User: The target is protein canopy homolog 2 from Polyphaga.

Target sequence: MKSIVLLLVLYSFQTIFAQTKINPQELKCLVCEKTIEEVENIVNKLDPSIHVDAGGYRLDASGNLNKKTVPQTRSELHLSEILDKICEKMDDYVRATWKTSGKLTLLKLMDPSGNMSKDMSKVDIIQDSDLNKSLKYYCEGLVEEHEDAIIKSFAEALDNIDIRICTMETKYCSKTLPTEDYINDEL

Starting nanobody, numbered sequentially along the chain: QVQLQESGGGLVQAGGSLRLSCAASGQTDGIPAMGWFRQAPGKEREFVALITWKDGSTYYADSVQGRFTISRDNAETTVYLQMNSLKPEDTAVYYCAAIVRLDGEGSSLTFYWGQGTQVTVSS

Co-folded model of the target and the binder:
């Protein structure tokens, strides 16, 4: 009787601690994905018809020498400036779990306009005094180590940049690119 | 460091009304939103309603939309929840919440909670 009660208490104690732990690898993945999403949001709102100096020259059809330019959305200088400030966006996120699946997510609690997330009723908020500092910390680590790959991906206007950075470059996530075997079906 | 004190809970018959109040004290500067969550026995704490300080925008869980009204008093940093057409499934402990940005670099949104007030809706 008493030994069974002790085992049950130890069992419950272990499950309680497991429920409060967050897998650091899963969190790195989520922060990477949200960081790339925030960069995409900024880039997608820029006017792509505005061009900036890319260095060098090219000949036009009339033989005149003109400066090379790129859309501002592909400027490595502008992308670097975006990345210098991007981790401040993590201040709007909280850790949560979906009520339906129990899976970890990052909820953008407040958007740039000051509106609260409509997903508040769909999640359970995880409250821990140190967790929010770690979101920005993980974002800063991502940018510090992988800035060049991120800038290159956006400057080349690659698709699926989230997967290219968060799975392929960093190995934080396990999502894969859609198969490329399908490319000839539409011709 | 925000302290929240709820009041106004109690027992009410289905179809009845209650009005909850929550007063914030302490370091109340920079509270972007306040509101209400609730927790029934054996369930997780769930969102009910929030009101923002910048423009007074209100947000409601689908289960209470049209029945509950959140409001605020800016002068006293107080929020109210008018609960009308109460149903037995509204029975819960209601917690006042303040969403706060902590000071300093790397500041993030943190939830502060009151002690809770019991609302019981009898059939």
């Amino acid at each position: 009787m008493k030994s069974i009660v002790l085992l049950l208490v130890l069992y419950s104690f272990q499950t309680i601690f497991a429920q409060t732990k967050i897998n650091p690898q899963e969190l790195k993945c989520l922060v990477c994905e949200k960081t790339i999403e925030e960069v995409e949001n900024i880039v997608n709102k820029l006017d792509p018809s505005i061009h900036v100096d890319a260095g060098g020259y090219r000949l036009d059809a009339s033989g005149n020498l003109n400066k090379k330019t790129v859309p501002q959305t592909r400027s490595e200088l502008h992308l670097s400036e975006i990345l210098d400030k991007i981790c401040e966006k993590m201040d709007d996120y909280v850790r949560a779990t979906w009520k339906t699946s129990g899976k970890l997510t990052l909820l953008k609690l407040m958007d740039p306009s000051g509106n609260m997330s409509k997903d508040m009723s769909k999640v359970d908020i995880i409250q821990d005094s140190d967790l929010n500092k770690s979101l920005k910390y993980y974002c800063e680590g991502l940018v510090e180590e992988h800035e060049d790959a991120i800038i290159k991906s956006f400057a080349e206007a690659l698709d699926n940049i989230d997967i290219r950075i968060c799975t392929m470059e960093t190995k934080y996530c396990s999502k894969t690119l859609p198969t490329e075997d399908y490319i000839n079906d539409e011709l | 460091q925000v302290q929240l004190q709820e009041s106004g809970g109690g027992l009410v018959q289905a179809g009845g009304s209650l009005r909850l109040s929550c007063a914030a004290s302490g370091q109340t500067d920079g509270i972007p939103a306040m509101g209400w969550f609730r927790q029934a026995p054996g369930k997780e704490r769930e969102f009910v309603a929030l009101i923002t300080w910048k423009d007074g925008s209100t947000y409601y869980a689908d289960s209470v939309q049209g029945r509950f009204t959140i409001s605020r008093d800016n002068a006293e940093t107080t929020v109210y929840l008018q609960m009308n057409s109460l149903k037995p499934e509204d029975t819960a402990v209601y917690y006042c919440a303040a969403i706060v940005r902590l000071d300093g670099e790397g500041s993030s949104l943190t939830f502060y909670w009151g002690q809770g007030t019991q609302v019981t809706v009898s059939s």

Expert: The structures and binding effects here are computed estimates, which only experiments could confirm.

User: What does Thr52Ser+Ser108Gly do? Binder Thr52 in CDR2 grazes target Gly114 and Met116, while binder Ser108 in CDR3 rests against target Asn132 and hydrogen-bonds to its backbone.

Expert: This mutant is predicted to bind worse than the starting design, which remains the incumbent. Ser52 and Gly108 only brush target Gly114 and Asp91, respectively. The nanobody shifts, and its Phe47 leaves target Ser121. Either change could be responsible.

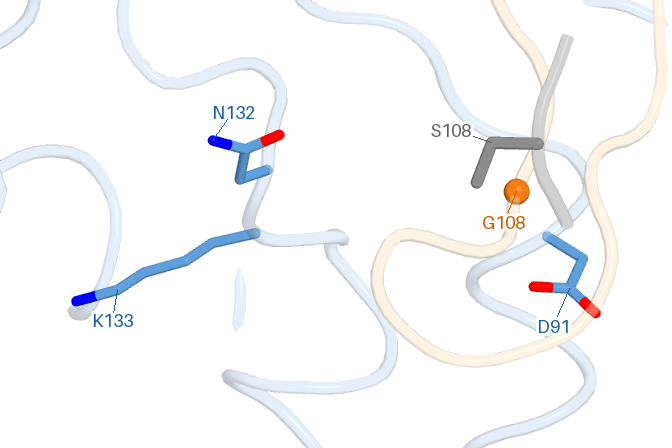
Ser108Gly near target Asp91, Asn132 and Lys133, with the old side chain gray, the new residue orange and target residues blue. Here and below, any dashes link polar atoms that lie close in one sampled model; the text follows the consensus of the predictions, so the two can differ.

User: And Ser107Ala? This CDR3 serine lightly contacts target Asp91.

Expert: Predicted binding is about the same, so the incumbent stays. Ala107 hydrogen-bonds to target Asp91 through its own backbone, suggesting that the hydroxyl is dispensable in this setting.

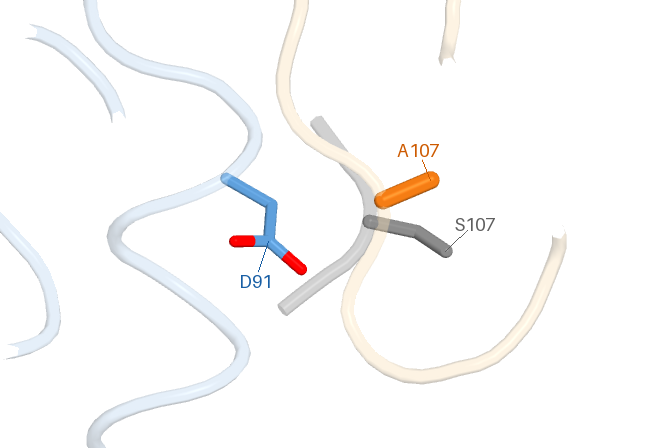
Ser107Ala beside target Asp91.

User: What about Gly106Tyr+Ser107Tyr? Both CDR3 residues skim target Asp91, and the glycine also skims target Lys136.

Expert: The pair is computed to be strongly unfavorable. No reliable binding arrangement emerges, so contacts cannot explain it. Two aromatic rings may be too bulky for this stretch of loop.

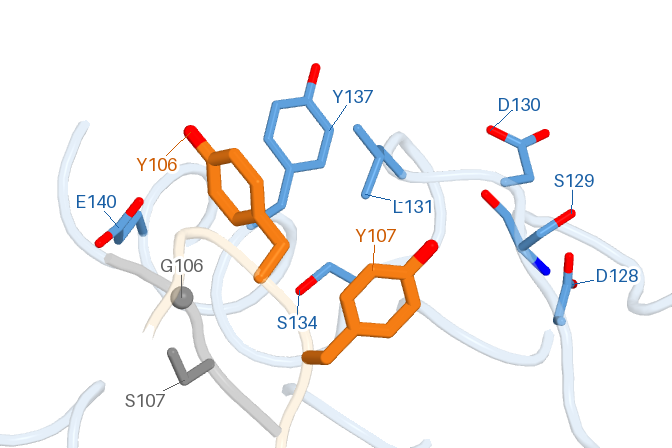
Gly106Tyr+Ser107Tyr with target residues including Leu131, Ser134 and Tyr137.

User: How does Leu109Phe+Phe111Leu fare in CDR3? Binder Leu109 lies against target Asp92 and Leu109, its backbone hydrogen-bonding to target Asn132. Binder Phe111 covers target Leu109 and Ile125.

Expert: It is a far poorer predicted binder, with no dependable placement on the target. Both positions stay hydrophobic, so shape probably matters at one or both.

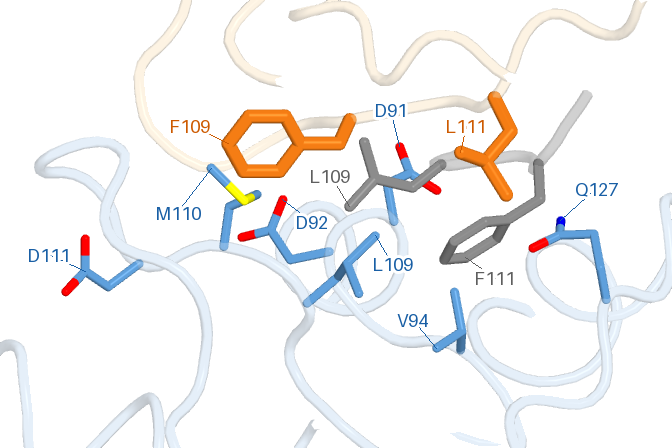
Leu109Phe+Phe111Leu with target residues including Asp92, Val94 and Leu109.

User: What if Ser108Asp replaces the binder serine that bonds to target Asn132?

Expert: That is expected to hurt. Asp108 forms a salt bridge with target Arg95, meets target Ser134 and hydrogen-bonds to the backbone of target Leu135. However, the nanobody moves, separating its Pro32 from target Met110 and its Phe111 from target Leu109. The new polar contacts may not repay that lost hydrophobic packing.

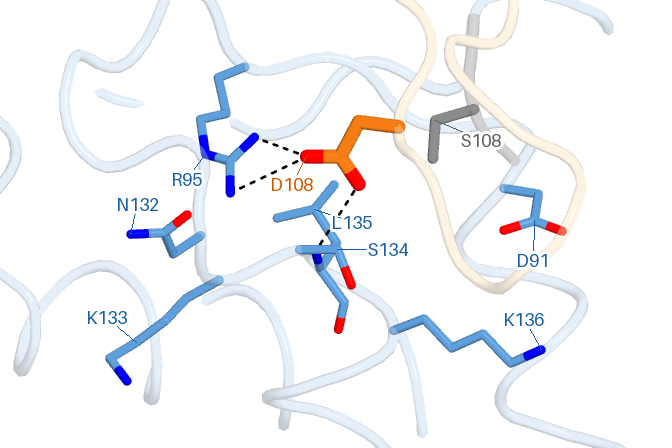
Ser108Asp with target residues including Arg95, Ser134 and Leu135.

User: And Tyr59Arg? This CDR2 tyrosine lies against target Asn115 and Met116 and hydrogen-bonds to the latter's backbone.

Expert: The mutant is predicted to bind far worse, and its position on the target is uncertain. Arginine can donate hydrogen bonds, but its flexible, charged chain probably cannot replace the ring's packing.

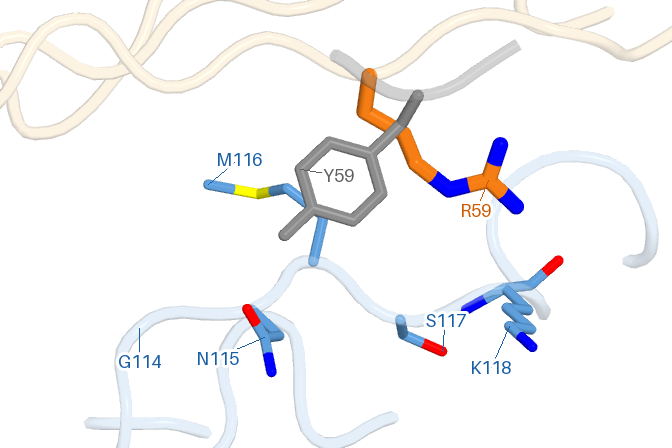
Tyr59Arg with target residues Gly114 through Lys118.

User: How about Tyr59Asn, replacing the same ring against target Asn115 and Met116?

Expert: It is computed to be unfavorable, though less severely, and again has no trustworthy placement. With both a long charged residue and a short neutral one falling behind, tyrosine's combination of ring and hydroxyl seems important.

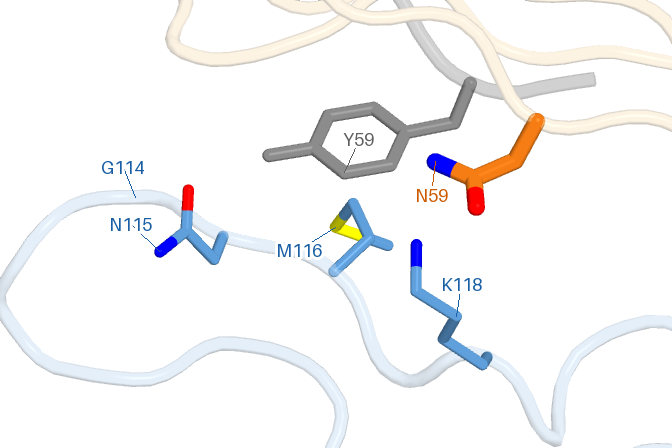
Tyr59Asn with target Gly114, Asn115, Met116 and Lys118.

User: What comes of Lys54Tyr+Gly106Ala? The CDR2 lysine hydrogen-bonds to the backbone of target Ser113, and the glycine grazes target Asp91 and Lys136.

Expert: A poorer predicted binder results. Tyr54 finds no lasting contact, and Ala106 only brushes target Asn132 and Lys133. The lost hydrogen bond or an altered CDR3 shape could account for it.

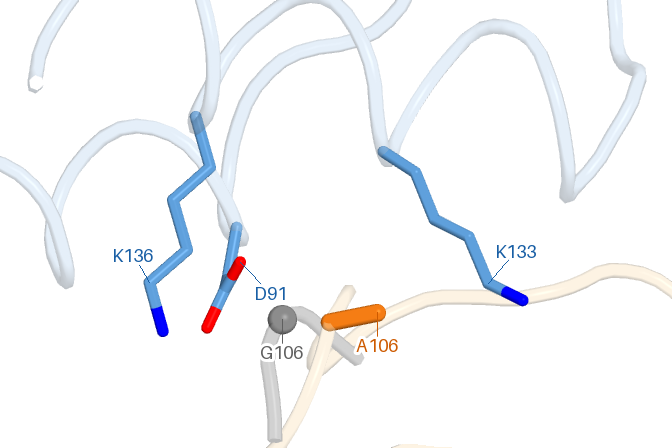
Gly106Ala near target Asp91, Lys133 and Lys136.

User: What about Ser108Gly alone, removing the binder side chain at target Asn132?

Expert: This is predicted to bind better and becomes the incumbent. Gly108 only skims target Asp91, but binder Ser107 now hydrogen-bonds to that aspartate. Glycine's flexibility may let its neighbor settle into place. The result also implicates Thr52Ser in the first mutant's decline.

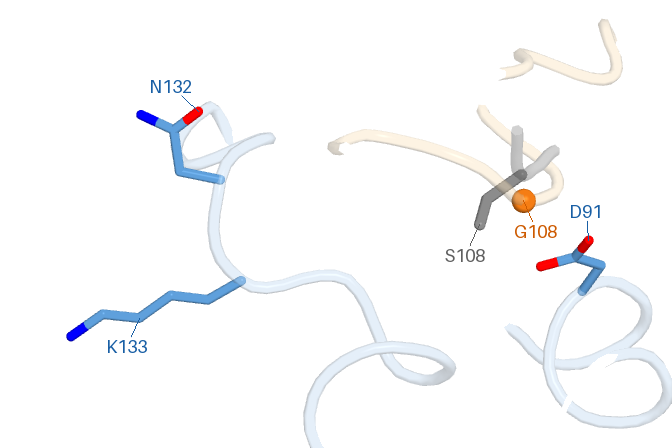
Ser108Gly with target Asp91, Asn132 and Lys133.

User: With Gly108 in place, what does Ser57Arg do? This CDR2 serine has no consistent target contact.

Expert: It is expected to hurt greatly. Arg57 finds no partner, and binder Lys54 loses its bond to target Ser113. Binder Leu109 also trades target Met110 for Val94. The harm looks indirect, and these contacts do not clearly explain its size.

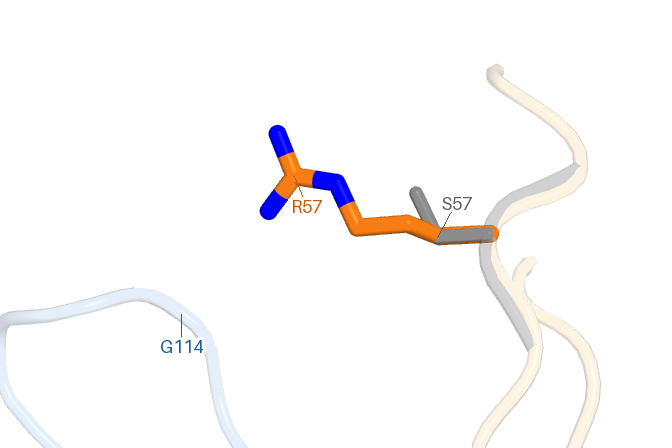
Ser57Arg near target Gly114, with the old binder laid onto the new pose.

User: And Asp103Thr+Gly106Pro in CDR3? The aspartate makes no lasting contact, and the glycine now grazes target Ser134.

Expert: The pair is computed to be favorable and joins Gly108 in the incumbent. Thr103 still lacks a partner, and Pro106 still grazes target Ser134. The gains lie in the binder's framework, where Phe37 meets target Ile125 and Glu46 forms a salt bridge with target Lys99. Proline may stiffen the loop, or removing a charge may help, but neither change is isolated.

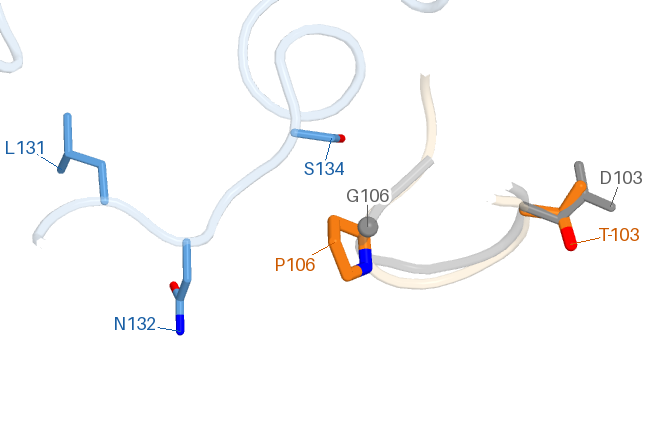
Asp103Thr+Gly106Pro with target Leu131, Asn132 and Ser134.

User: How does Ser57Arg fare on this incumbent, where the serine still has no steady partner?

Expert: It is computed to be roughly neutral and is not kept. Arg57 now hydrogen-bonds to the backbones of target Ser113 and Gly114, and both bonds to and rests against target Asn115. Binder Lys54 again loses its bond, perhaps cancelling the gain. The same change evidently depends on the surrounding design.

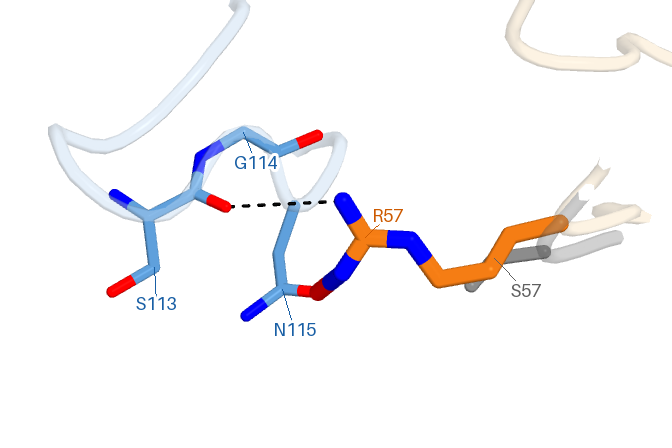
Ser57Arg with target Ser113, Gly114 and Asn115.

User: What about Pro106Glu+Phe111Ile? The proline brushes target Ser134, and the phenylalanine covers target Leu109 and Ile125.

Expert: This mutant is predicted to bind worse. Glu106 still brushes target Ser134. Ile111 keeps target Ile125 and bonds through its backbone to target Gln127, but loses target Leu109. The nanobody shifts, gaining other hydrogen bonds while losing contacts made by its Phe37, Glu46 and Lys54. A smaller hydrophobic side chain, a looser loop or both may be to blame.

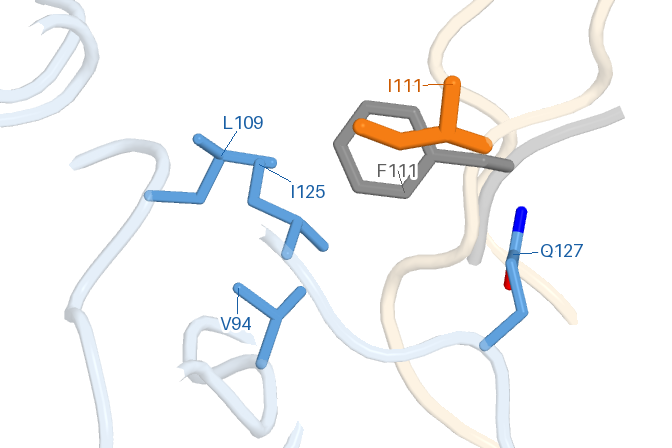
Phe111Ile with target Val94, Leu109, Ile125 and Gln127.

User: And Thr52Ser+Glu105Arg? The threonine now sits against target Met116, while the CDR3 glutamate has no stable contact.

Expert: Together they are expected to hurt. Ser52 merely skims target Gly114, and Arg105 finds no partner. Binder Pro106 gains target Leu131, but the salt bridge to target Lys99 disappears. Threonine's methyl group plausibly matters, as the first mutant also suggests, although the charge reversal may contribute.

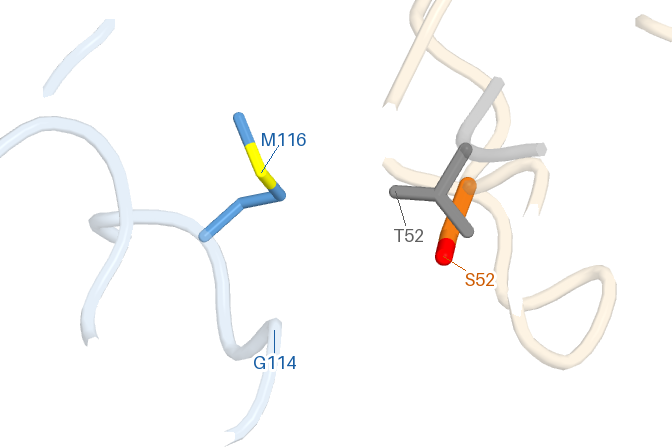
Thr52Ser beside target Gly114 and Met116.

User: What does Pro32Met+Ile99Trp do? The CDR1 proline contacts target Met110, and the CDR3 isoleucine contacts target Leu109.

Expert: It gives a much poorer predicted binder. Trp99 still reaches target Leu109, but Met32 holds no steady contact. The nanobody moves, taking its Lys54 from target Ser113 and its Leu109 from target Asp92. This hydrophobic patch may have little room for added bulk.

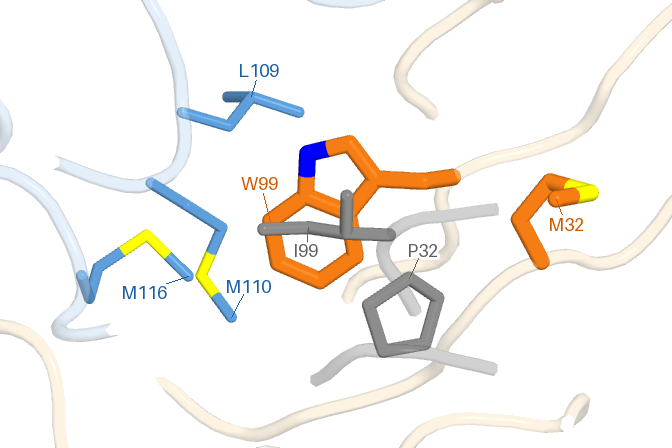
Pro32Met+Ile99Trp with target Leu109, Met110 and Met116.

User: How about Arg101Ser? This CDR3 arginine forms a salt bridge with target Asp92.

Expert: The change is computed to be highly unfavorable, leaving no convincing bound arrangement. Serine has neither arginine's reach nor its charge, which suggests that the salt bridge is an anchor.

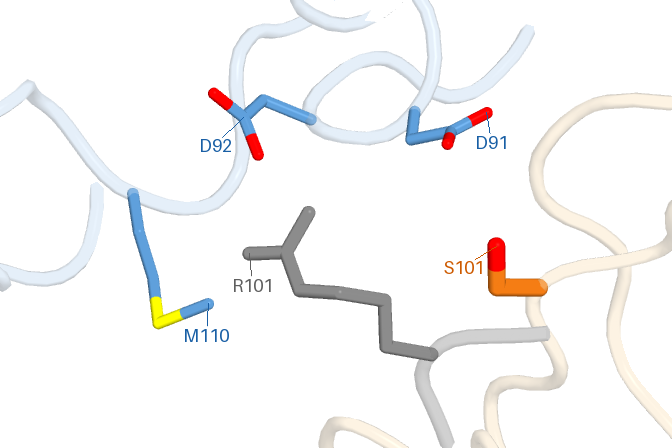
Arg101Ser with target Asp91, Asp92 and Met110.

User: And Glu105Arg+Ser107Ala? The glutamate lacks a steady partner, while the serine hydrogen-bonds to target Asp91.

Expert: The combination is predicted to bind worse. Arg105 stays unengaged and Ala107 only grazes target Asp91, though binder Pro106 gains target Leu131. The once dispensable hydroxyl may matter now that it makes a bond, but the arginine could also be costly.

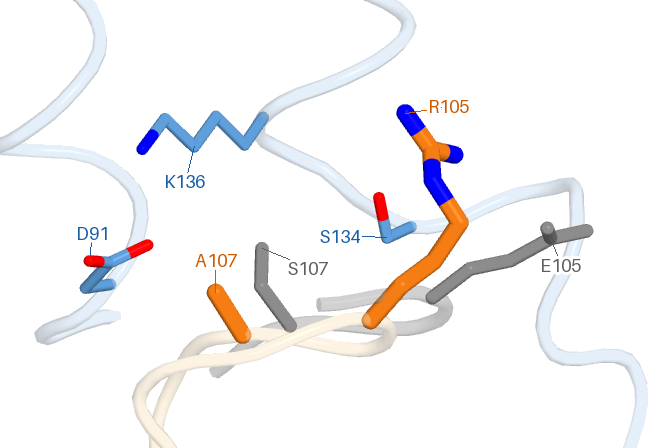
Glu105Arg+Ser107Ala with target Asp91, Ser134 and Lys136.

User: What about Ser107Ala+Thr110Glu? The serine has that same bond to target Asp91, and the CDR3 threonine has no lasting contact.

Expert: This pair is expected to hurt. Glu110 reaches target Ser129, but Ala107 loses the hydrogen bond and binder Phe37 leaves target Ile125. The missing hydroxyl is a plausible cause shared with the previous mutant, though neither isolates it.

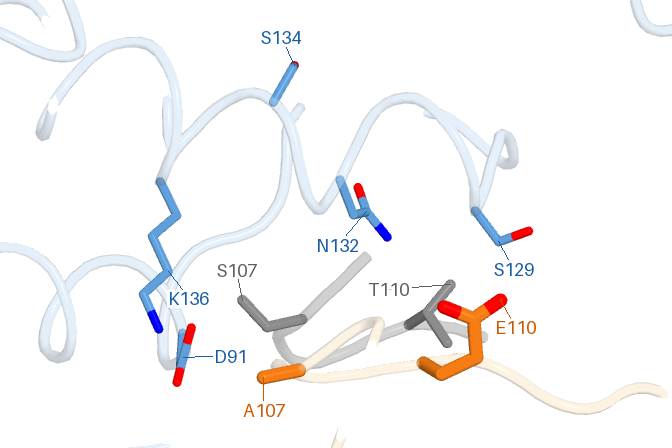
Ser107Ala+Thr110Glu with target residues including Asp91, Ser129 and Asn132.

User: Which design is best overall?

Expert: The incumbent carrying Asp103Thr+Gly106Pro+Ser108Gly is predicted to bind far better than the start, with moderate confidence in its modelled interface.

Its sequence is: QVQLQESGGGLVQAGGSLRLSCAASGQTDGIPAMGWFRQAPGKEREFVALITWKDGSTYYADSVQGRFTISRDNAETTVYLQMNSLKPEDTAVYYCAAIVRLTGEPSGLTFYWGQGTQVTVSS

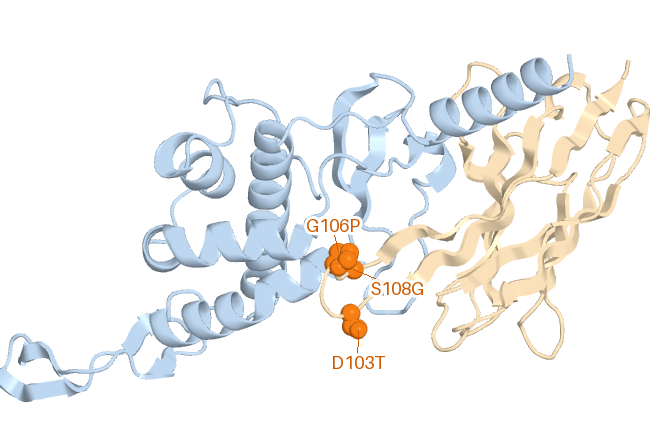
The final complex, with the target pale blue, the binder pale orange and side chains that differ from the start as orange spheres.

User: What does this target want from a binder?

Expert: The predictions favor closely fitted hydrophobic side chains: binder Ile99, Leu109 and Phe111 around target Leu109, and binder Pro32 on target Met110. In CDR2, they favor an aromatic Tyr59 and a branched Thr52 against target Met116, with binder Lys54 donating a hydrogen bond to target Ser113. The framework contributes too, with Phe37 on target Ile125, binder Phe47 on target Met120 and Ser121, and binder Glu46 paired with target Lys99.

The target's acidic Asp92 and Asp91 appear to want a long positive side chain at binder position 101 and, less certainly, a small hydroxyl at 107. Nearby, the predictions favor binder Gly108 and the Thr103 and Pro106 pair, which touch little themselves and probably shape CDR3.

They argue against replacing binder Tyr59 or Arg101, placing aspartate at 108, swapping the residues at 109 and 111, or adding bulk jointly at 106 and 107 or at 32 and 99. New polar contacts are not expected to help when they come at the cost of the existing hydrophobic fit.